Engineering a nanobody against a MerR family transcriptional regulator

The site on this MerR family transcriptional regulator from Desulfovibrionaceae posed a problem of mixed chemistry. Its helices and a neighbouring loop placed aromatic and aliphatic side chains among lysine, arginine and glutamate. A binder had to cover the nonpolar surface without stripping water from charges that it could not pair.

Target sequence, possibly one domain of the protein: MEPKTYKIGEAARLAGVKPFVLRFWESEFPQLTPTRTPNGQRLYTDDHVRLIARIKTLLHEEGLTIDGARRRLDEQAADTGLLRHIHAELTAIRDILDRPPRDPDPLRPSAKGPLP

Starting nanobody (VHH): QVQLVETGGGLVQAGGSLRLSCAASGRPLSEYSIAWFRQAPGTEREFVALIWSTGVALYADSVKGRFVISRDNDKNMAYLQMNSLKSEDTAIYYCGAFDDDDFSDHDDPLGVDYWGQGTQVTVSS

Modelled complex:
Amino acid sequence: MEPKTYKIGEAARLAGVKPFVLRFWESEFPQLTPTRTPNGQRLYTDDHVRLIARIKTLLHEEGLTIDGARRRLDEQAADTGLLRHIHAELTAIRDILDRPPRDPDPLRPSAKGPLP
Amino acid sequence: QVQLVETGGGLVQAGGSLRLSCAASGRPLSEYSIAWFRQAPGTEREFVALIWSTGVALYADSVKGRFVISRDNDKNMAYLQMNSLKSEDTAIYYCGAFDDDDFSDHDDPLGVDYWGQGTQVTVSS
């Protein structure tokens, strides 16, 4: 089943922006590239609508520049990737720490003593 | 009701500069975001630049690095500084005002609430 799609006017209205802003943001945010009908009409998904609304928040409410918003979105994607990488490194470190100690120094006696 | 009047158009040589002004009356411009559009004969009205009420500016790729949009809310004015002008920049330039939070009932296909009458910019080679 194909996802629900919206023409530019509906997508803009749902996301709370003007249609001309949405057309402009297509050139500034590659994640907003719409699919096209055979007649060339733009179709936006629910994911696009949510992203448009988020971009509006970054620019309008938080006062970021376009470059700042783009960096924020890229940093969030990179931070997710970095967090996954850090998690993998920490897991590997934990696995090392959970290993038994290295073989004892052959010059040290065993801790096994006779029981009394 | 807001009225918008563009001024500052004219004839300029390629490579030159021109500053367009958009004077608002009726309501404070600080309540609106401002955009500039242009229209050459036989074409649709094309987005040039906008400045939100927050001060964030956006530019079409064709003018990025050459044009600067600004606003002066104390004077109820918005400006478009156009540098390194090219013959392709020849058009009627329109100032538009819009409320980012009003998405109801709109006859305008671009969603602009108020338009100015336009000012001609002609760039000669």

Residues are numbered sequentially along each chain, not by an antibody scheme. All structures and binding effects described here were predicted by computation, and none was measured in the laboratory.

In the starting model, target Phe20 was surrounded by binder Ala35, Phe37, Phe47, Leu50, Phe98, Leu110 and Val112. The binder's CDR2 lay against target Val21, Phe24, Trp25, Leu59, His60 and Ile66, while CDR3 reached target Gly16 to Lys18 and Lys56. Each mutant carried one substitution in the binder and was compared with the reference, the best design up to that point, initially the starting nanobody.

1. Asp100Met left predicted binding essentially unchanged. This CDR3 aspartate had made a backbone hydrogen bond with target Lys56, whereas methionine packed against target Val17 and Lys56. The new nonpolar contact may simply have offset the lost polar one. The reference kept its aspartate.

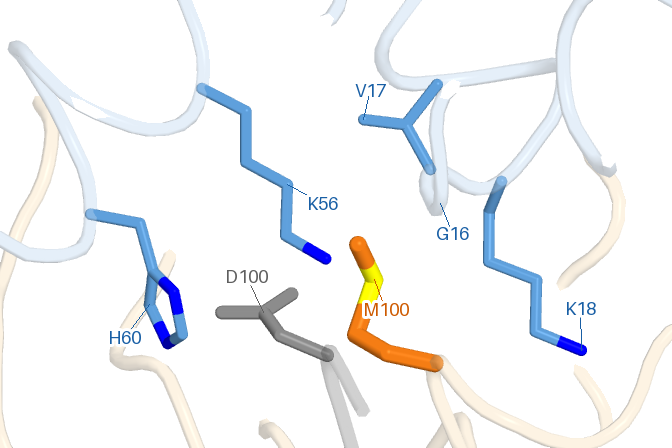
Asp100Met beside target Val17, Lys18 and Lys56, with the old side chain in gray, the new one in orange and target residues in blue. Here and below, any dashes link polar atoms that lie close in one sampled model; the text follows the consensus of the predictions, so the two can differ.

2. Tyr59Met, in CDR2, was level with the reference by the score. Both side chains only grazed target Phe24, so the aromatic ring apparently contributed little. Elsewhere, binder Leu50 lost its contact with target Phe20, and binder Trp52 with target Leu59, at no evident cost. The substitution was not kept.

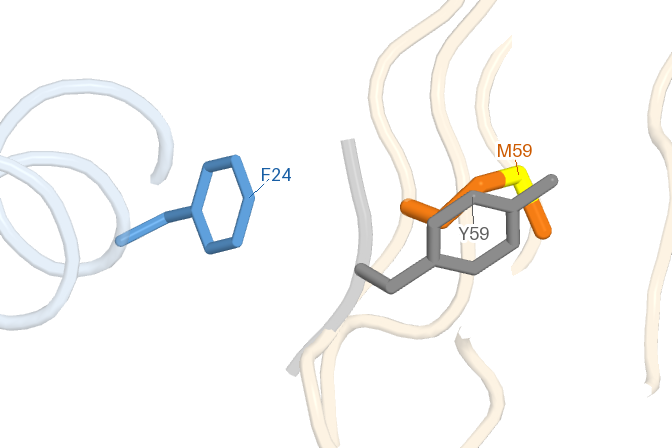
Tyr59Met and target Phe24.

3. Leu110Arg reduced predicted binding. The CDR3 leucine had packed against target Phe20, and the mutant could not be placed on the target with confidence, so its contacts were unknown. A long, positively charged side chain was plausibly a poor fit for the nonpolar cluster around that ring. Leucine stayed.

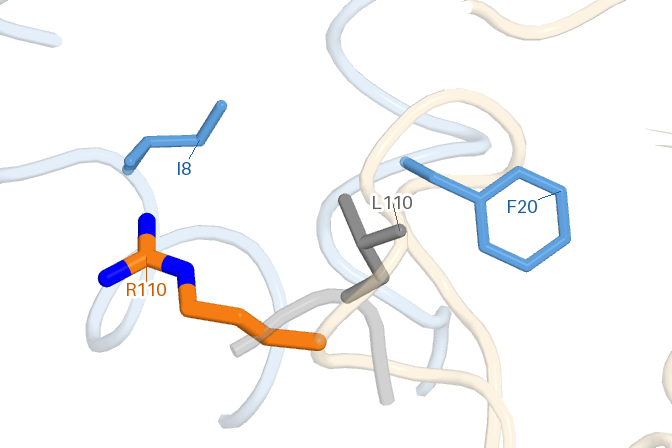
Leu110Arg overlaid on the reference pose, with target Ile8 and Phe20.

4. With Leu58Met, the modelled interface neither improved nor deteriorated appreciably. In CDR2, leucine had touched target Phe24, Trp25 and Ile66, and methionine retained the first two. Binder Leu50 and Trp52 again lost their respective contacts with target Phe20 and Leu59. The exact shape of this nonpolar side chain seemed to matter little, and the reference stood.

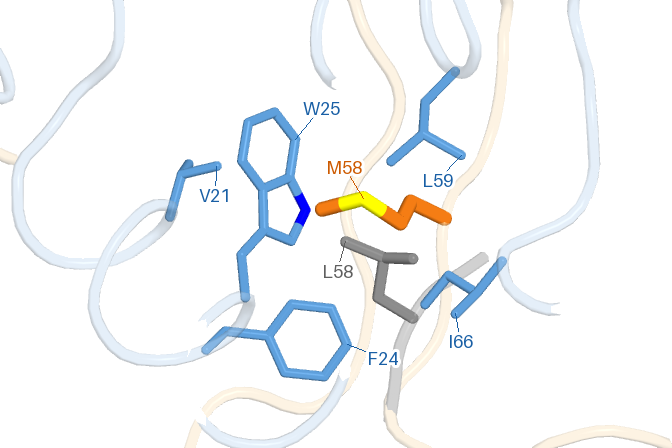
Leu58Met with target Phe24, Trp25 and Ile66.

5. Tyr59Phe made no real difference to predicted binding. Removing the hydroxyl group left the same marginal contact with target Phe24. Together with the methionine mutant, this suggested a tolerant position at the edge of the interface. Tyrosine was retained.

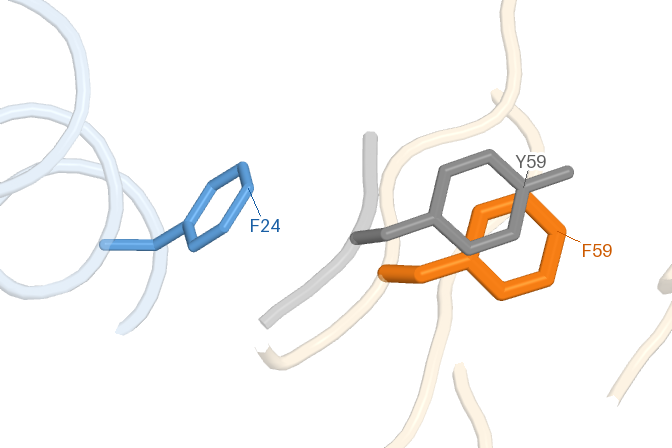
Tyr59Phe and target Phe24.

6. Phe103Val was neither superior nor inferior by the score. The CDR3 phenylalanine had rested on target Gly16 and Val17, while the smaller valine touched target Arg13 and Gly16. Binder Leu50 also lost contact with target Phe20. A large ring appeared dispensable here, but valine offered no advantage and was not adopted.

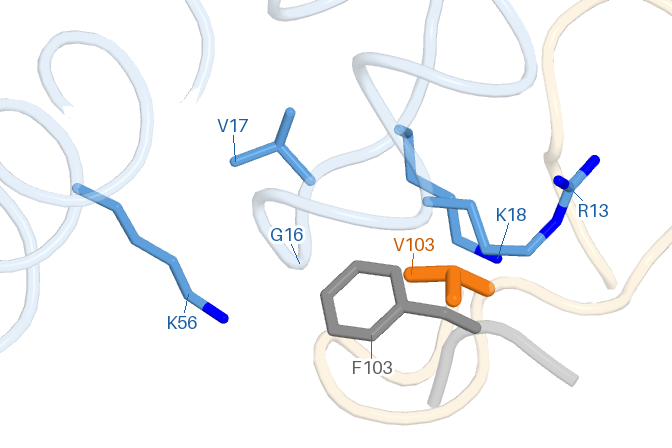
Phe103Val with target Arg13, Gly16 and Val17.

7. Predicted binding was about the same after Ala57Asp. This CDR2 alanine had only brushed target Ile66, and aspartate made no persistent contact with the target. Binder Leu50 once more slipped away from target Phe20. The added charge probably remained in solvent, where it would have little effect. The reference was not replaced.

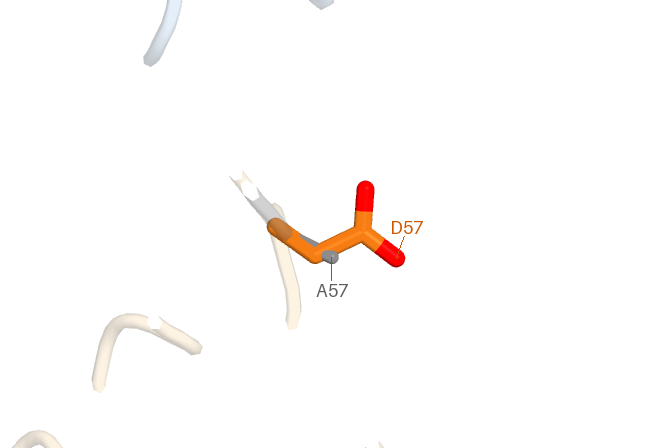
Ala57Asp, with the old binder overlaid on the new pose and no target residue near enough to be drawn.

8. Leu110His left predicted binding effectively unchanged. Like leucine, histidine packed on target Phe20, and the two residues also formed a hydrogen bond between their backbones. Binder Trp52 lost its contact with target Leu59. A flat, largely uncharged imidazole could apparently cover the phenyl ring in a way that arginine could not. Leucine remained in the reference.

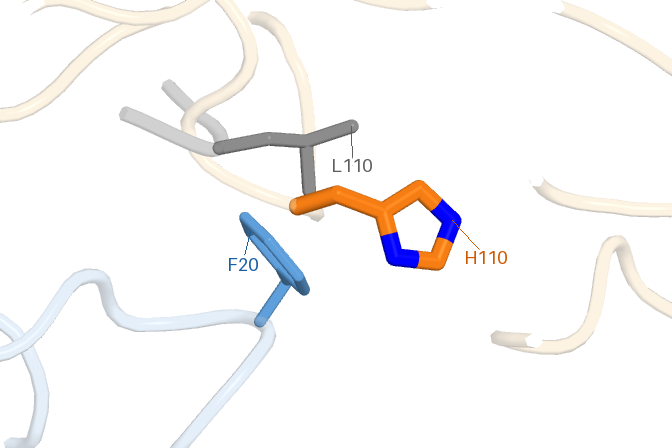
Leu110His and target Phe20.

9. Asp113Asn improved the modelled interface. The CDR3 aspartate had made only glancing contact with target Lys18, whereas asparagine formed a hydrogen bond to it. Elsewhere, binder Glu44 gained a salt bridge with target Arg23, and binder Phe103 lost contact with target Val17. Removing a negative charge near a lysine might seem unfavourable, but the aspartate had formed no salt bridge. An amide can both donate and accept hydrogen bonds and costs less to desolvate, which may explain the gain. This mutant became the reference.

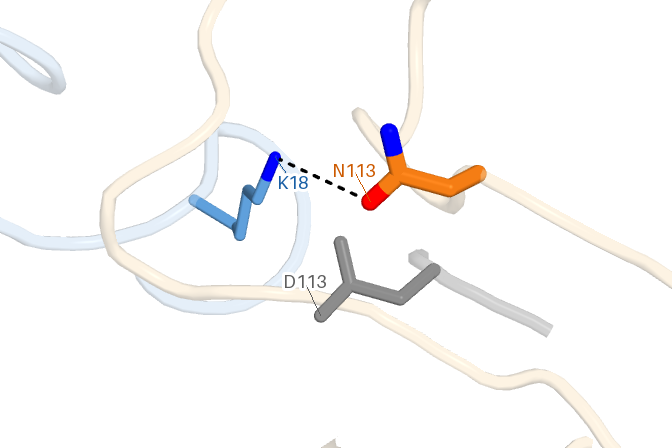
Asp113Asn and target Lys18.

10. Leu58Asp was superior by the score. In the current reference, leucine contacted target Phe24, Trp25, Leu59 and Ile66, and aspartate kept only Phe24. Two contacts seen in the starting model returned: binder Trp52 packed on target Val21, and binder Lys64 formed a salt bridge with target Glu28. Binder Thr54 lost a hydrogen bond to target His60. The reduced packing at position 58 did not itself explain the result, although a short, charged side chain may have let its neighbours settle more favourably. Asp58 was carried forward with Asn113.

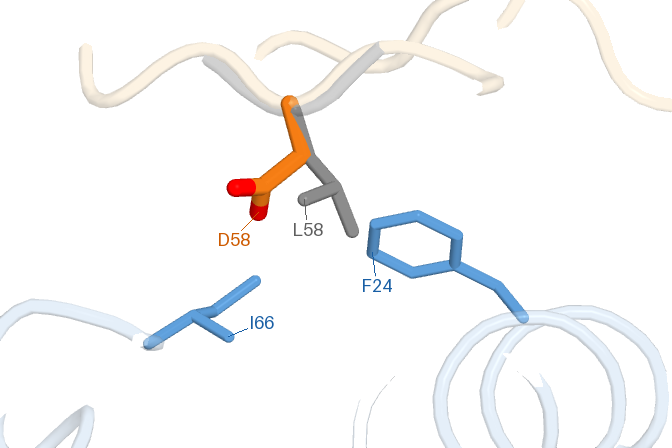
Leu58Asp with target Phe24 and Ile66, the old binder overlaid on the new pose.

11. Leu50Phe caused the modelled interface to deteriorate sharply. The CDR2 leucine lay at the very limit of contact with target Phe20, and the mutant yielded no reliable complex. A light contact evidently did not guarantee spare room, and the larger, rigid ring may have crowded the other binder residues around Phe20. The substitution was discarded.

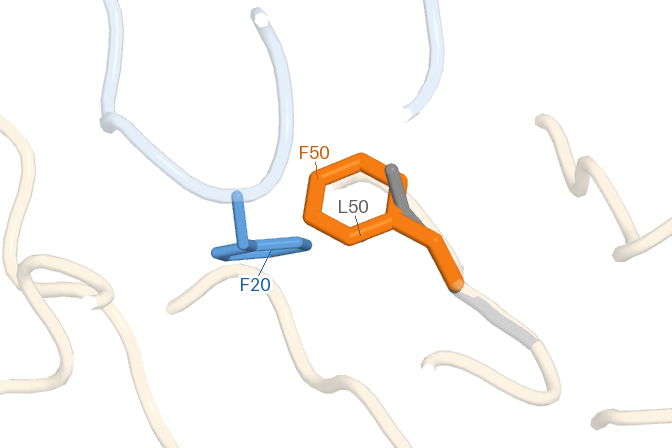
Leu50Phe superimposed on the reference pose, with target Phe20.

12. Asp58Asn reduced predicted binding. Both side chains packed on target Phe24, so the contacts did not account for the difference. Because the two are almost the same size, the comparison suggested that the negative charge mattered, even without a salt bridge from this position to the target. Aspartate was kept.

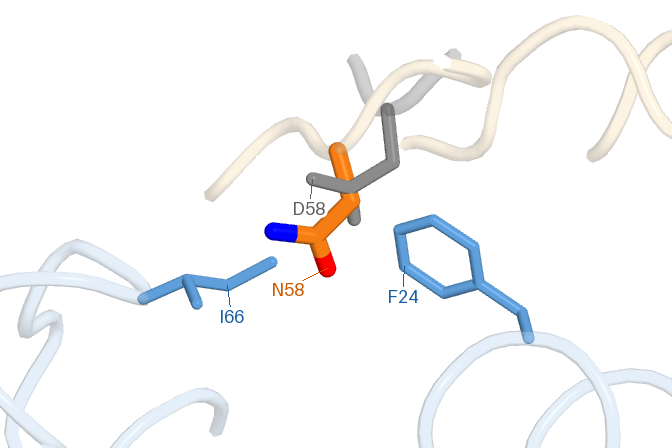
Asp58Asn with target Phe24 and Ile66.

13. Phe98Tyr was far inferior by the score. The CDR3 phenylalanine had packed against target Lys18 and Phe20, and with tyrosine no dependable binding arrangement emerged. The only addition was a hydroxyl group, which may have lacked either space or a hydrogen-bonding partner in a close nonpolar fit. The reference retained phenylalanine.

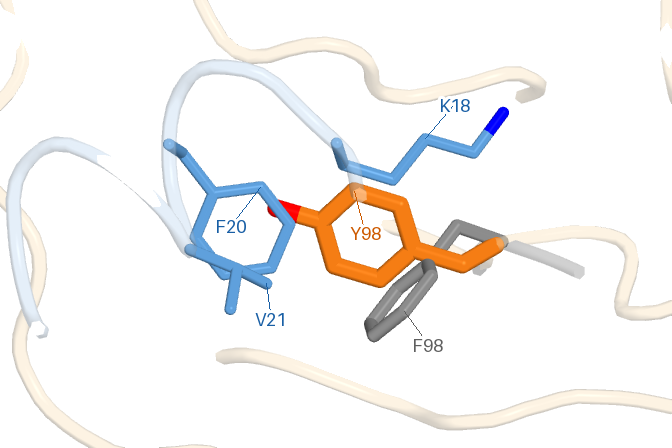
Phe98Tyr overlaid on the reference pose, with target Lys18, Phe20 and Val21.

14. Predicted binding was greatly reduced by Asp102Asn. This CDR3 aspartate had made a backbone hydrogen bond with target Lys18, and the position of the mutant on the target was uncertain. Asparagine could in principle make a similar bond, so that contact alone did not explain the loss. The carboxylate may have been a better acceptor, helped shape the loop or complemented the nearby positive charge. The same exchange that had helped at position 113 was therefore rejected here.

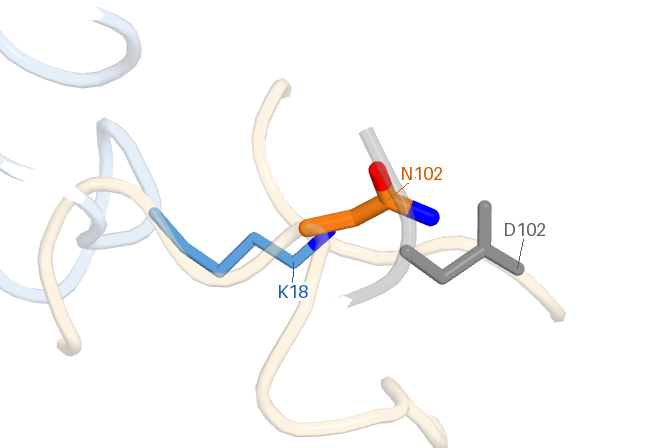
Asp102Asn superimposed on the reference pose, with target Lys18.

15. Asp100Met, now made in the reference containing Asp58 and Asn113, improved predicted binding. Here the aspartate only skimmed target Gly16, Lys18 and His60, and lacked its original hydrogen bond with target Lys56. Methionine again packed against target Val17 and Lys56, whose side chain offers a hydrocarbon stretch below its charged tip. The likely difference from the first mutant was that this packing no longer cost a hydrogen bond. Met100 joined the reference.

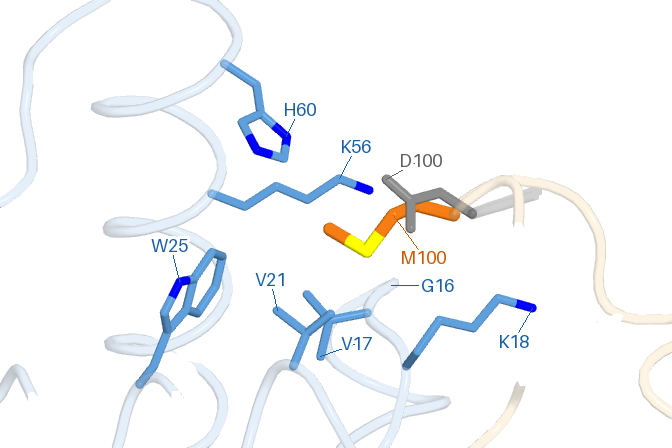
Asp100Met with target Gly16, Val17, Lys18, Lys56 and His60.

16. With Phe98Leu, the modelled interface deteriorated severely. Phenylalanine had spanned target Lys18, Phe20 and Val21, but leucine reached only Phe20. Binder Met100 shifted from target Val17 and Lys56 to Lys18, binder Val112 lost target Phe20, and binder Phe103 regained target Val17. The smaller side chain apparently failed to support the surrounding CDR3 contacts. Taken with the tyrosine mutant, this pointed to a need for a full ring without a polar tip, and Phe98 stayed.

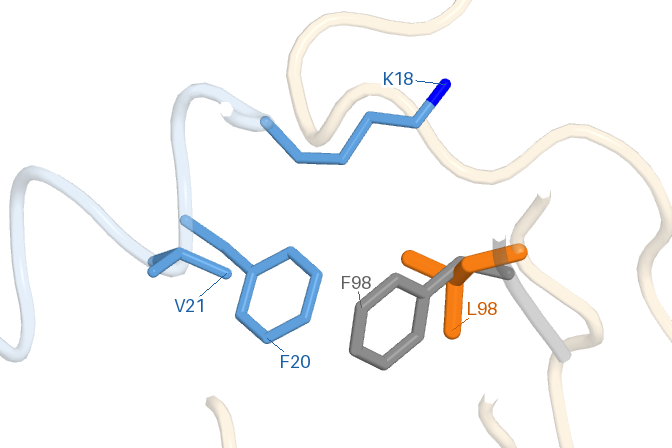
Phe98Leu with target Lys18, Phe20 and Val21.

17. Leu110Thr markedly reduced predicted binding. In this reference, leucine both packed on target Phe20 and shared a backbone-to-backbone hydrogen bond with it, showing that this bond did not require histidine. No trustworthy complex was obtained with threonine. Short, polar and branched close to the backbone, it may have covered the ring less well than leucine or histidine, or disturbed the loop. It was not adopted.

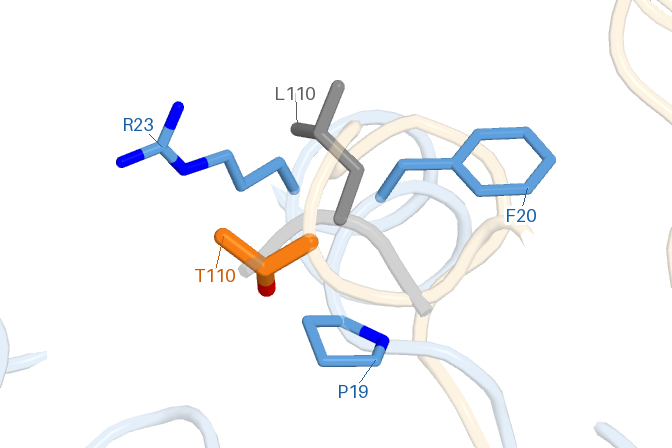
Leu110Thr overlaid on the reference pose, with target Pro19, Phe20 and Arg23.

18. Asp58Glu was inferior by the score. Glutamate kept the contact with target Phe24 and also reached target Ile66, while binder Leu50 lost contact with target Phe20. The extra methylene group may have carried the charge too close to a nonpolar surface. Since asparagine had preserved the size and glutamate the charge, the advantage of aspartate seemed to depend on both. Asp58 remained.

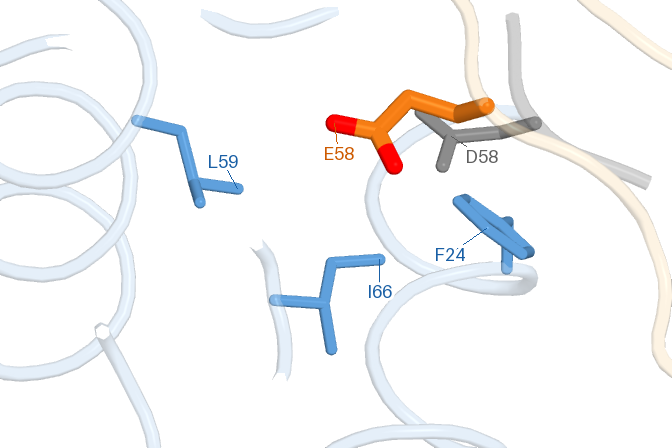
Asp58Glu with target Phe24, Leu59 and Ile66.

The best design overall was Leu58Asp + Asp100Met + Asp113Asn. It was far superior to the starting nanobody by the score, although its predicted interface carried only moderate confidence.

Final sequence: QVQLVETGGGLVQAGGSLRLSCAASGRPLSEYSIAWFRQAPGTEREFVALIWSTGVADYADSVKGRFVISRDNDKNMAYLQMNSLKSEDTAIYYCGAFDMDDFSDHDDPLGVNYWGQGTQVTVSS

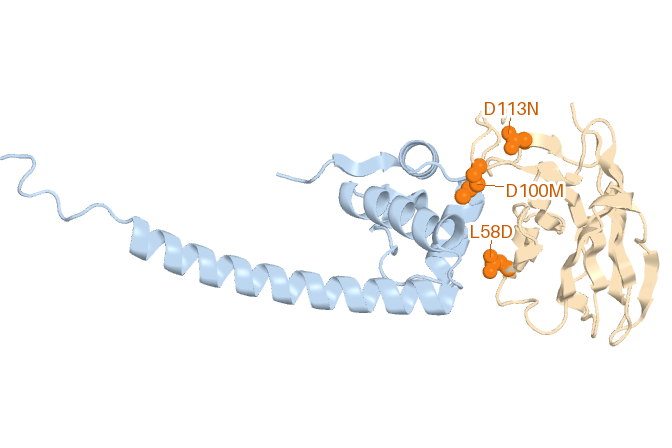
The whole final complex, with the target in pale blue, the binder in pale orange and the side chains that differ from the start as orange spheres.

The predictions favoured a binder that enclosed target Phe20 in a closely fitted nonpolar pocket, formed by binder Ala35, Phe37, Phe47, Leu50, Phe98, Leu110 and Val112. Among the residues tried, position 98 needed phenylalanine, position 50 preferred leucine to a larger ring, and position 110 accepted leucine or histidine. Target Lys18 was a second focus, with backbone hydrogen bonds to binder Asp99, Asp102 and Gly111 and a further hydrogen bond to Asn113. Here the models favoured a carboxylate at position 102 but a neutral amide at 113.

Around this core, the predictions favoured a short acidic side chain at binder position 58, beside target Phe24. Methionine at position 100, against target Val17 and Lys56, was favoured once the other two substitutions were present. Binder Trp52 covered target Val21 and His60, and binder Glu44, Lys64 and Asp101 formed salt bridges with target Arg23, Glu28 and Lys56, respectively, although none of these binder residues was varied. Binder positions 57, 59 and 103 tolerated the changes tried without gain. The predictions argued against adding bulk at position 50, adding a hydroxyl or removing the ring at 98, placing arginine or threonine at 110, neutralizing Asp102, and neutralizing or lengthening Asp58.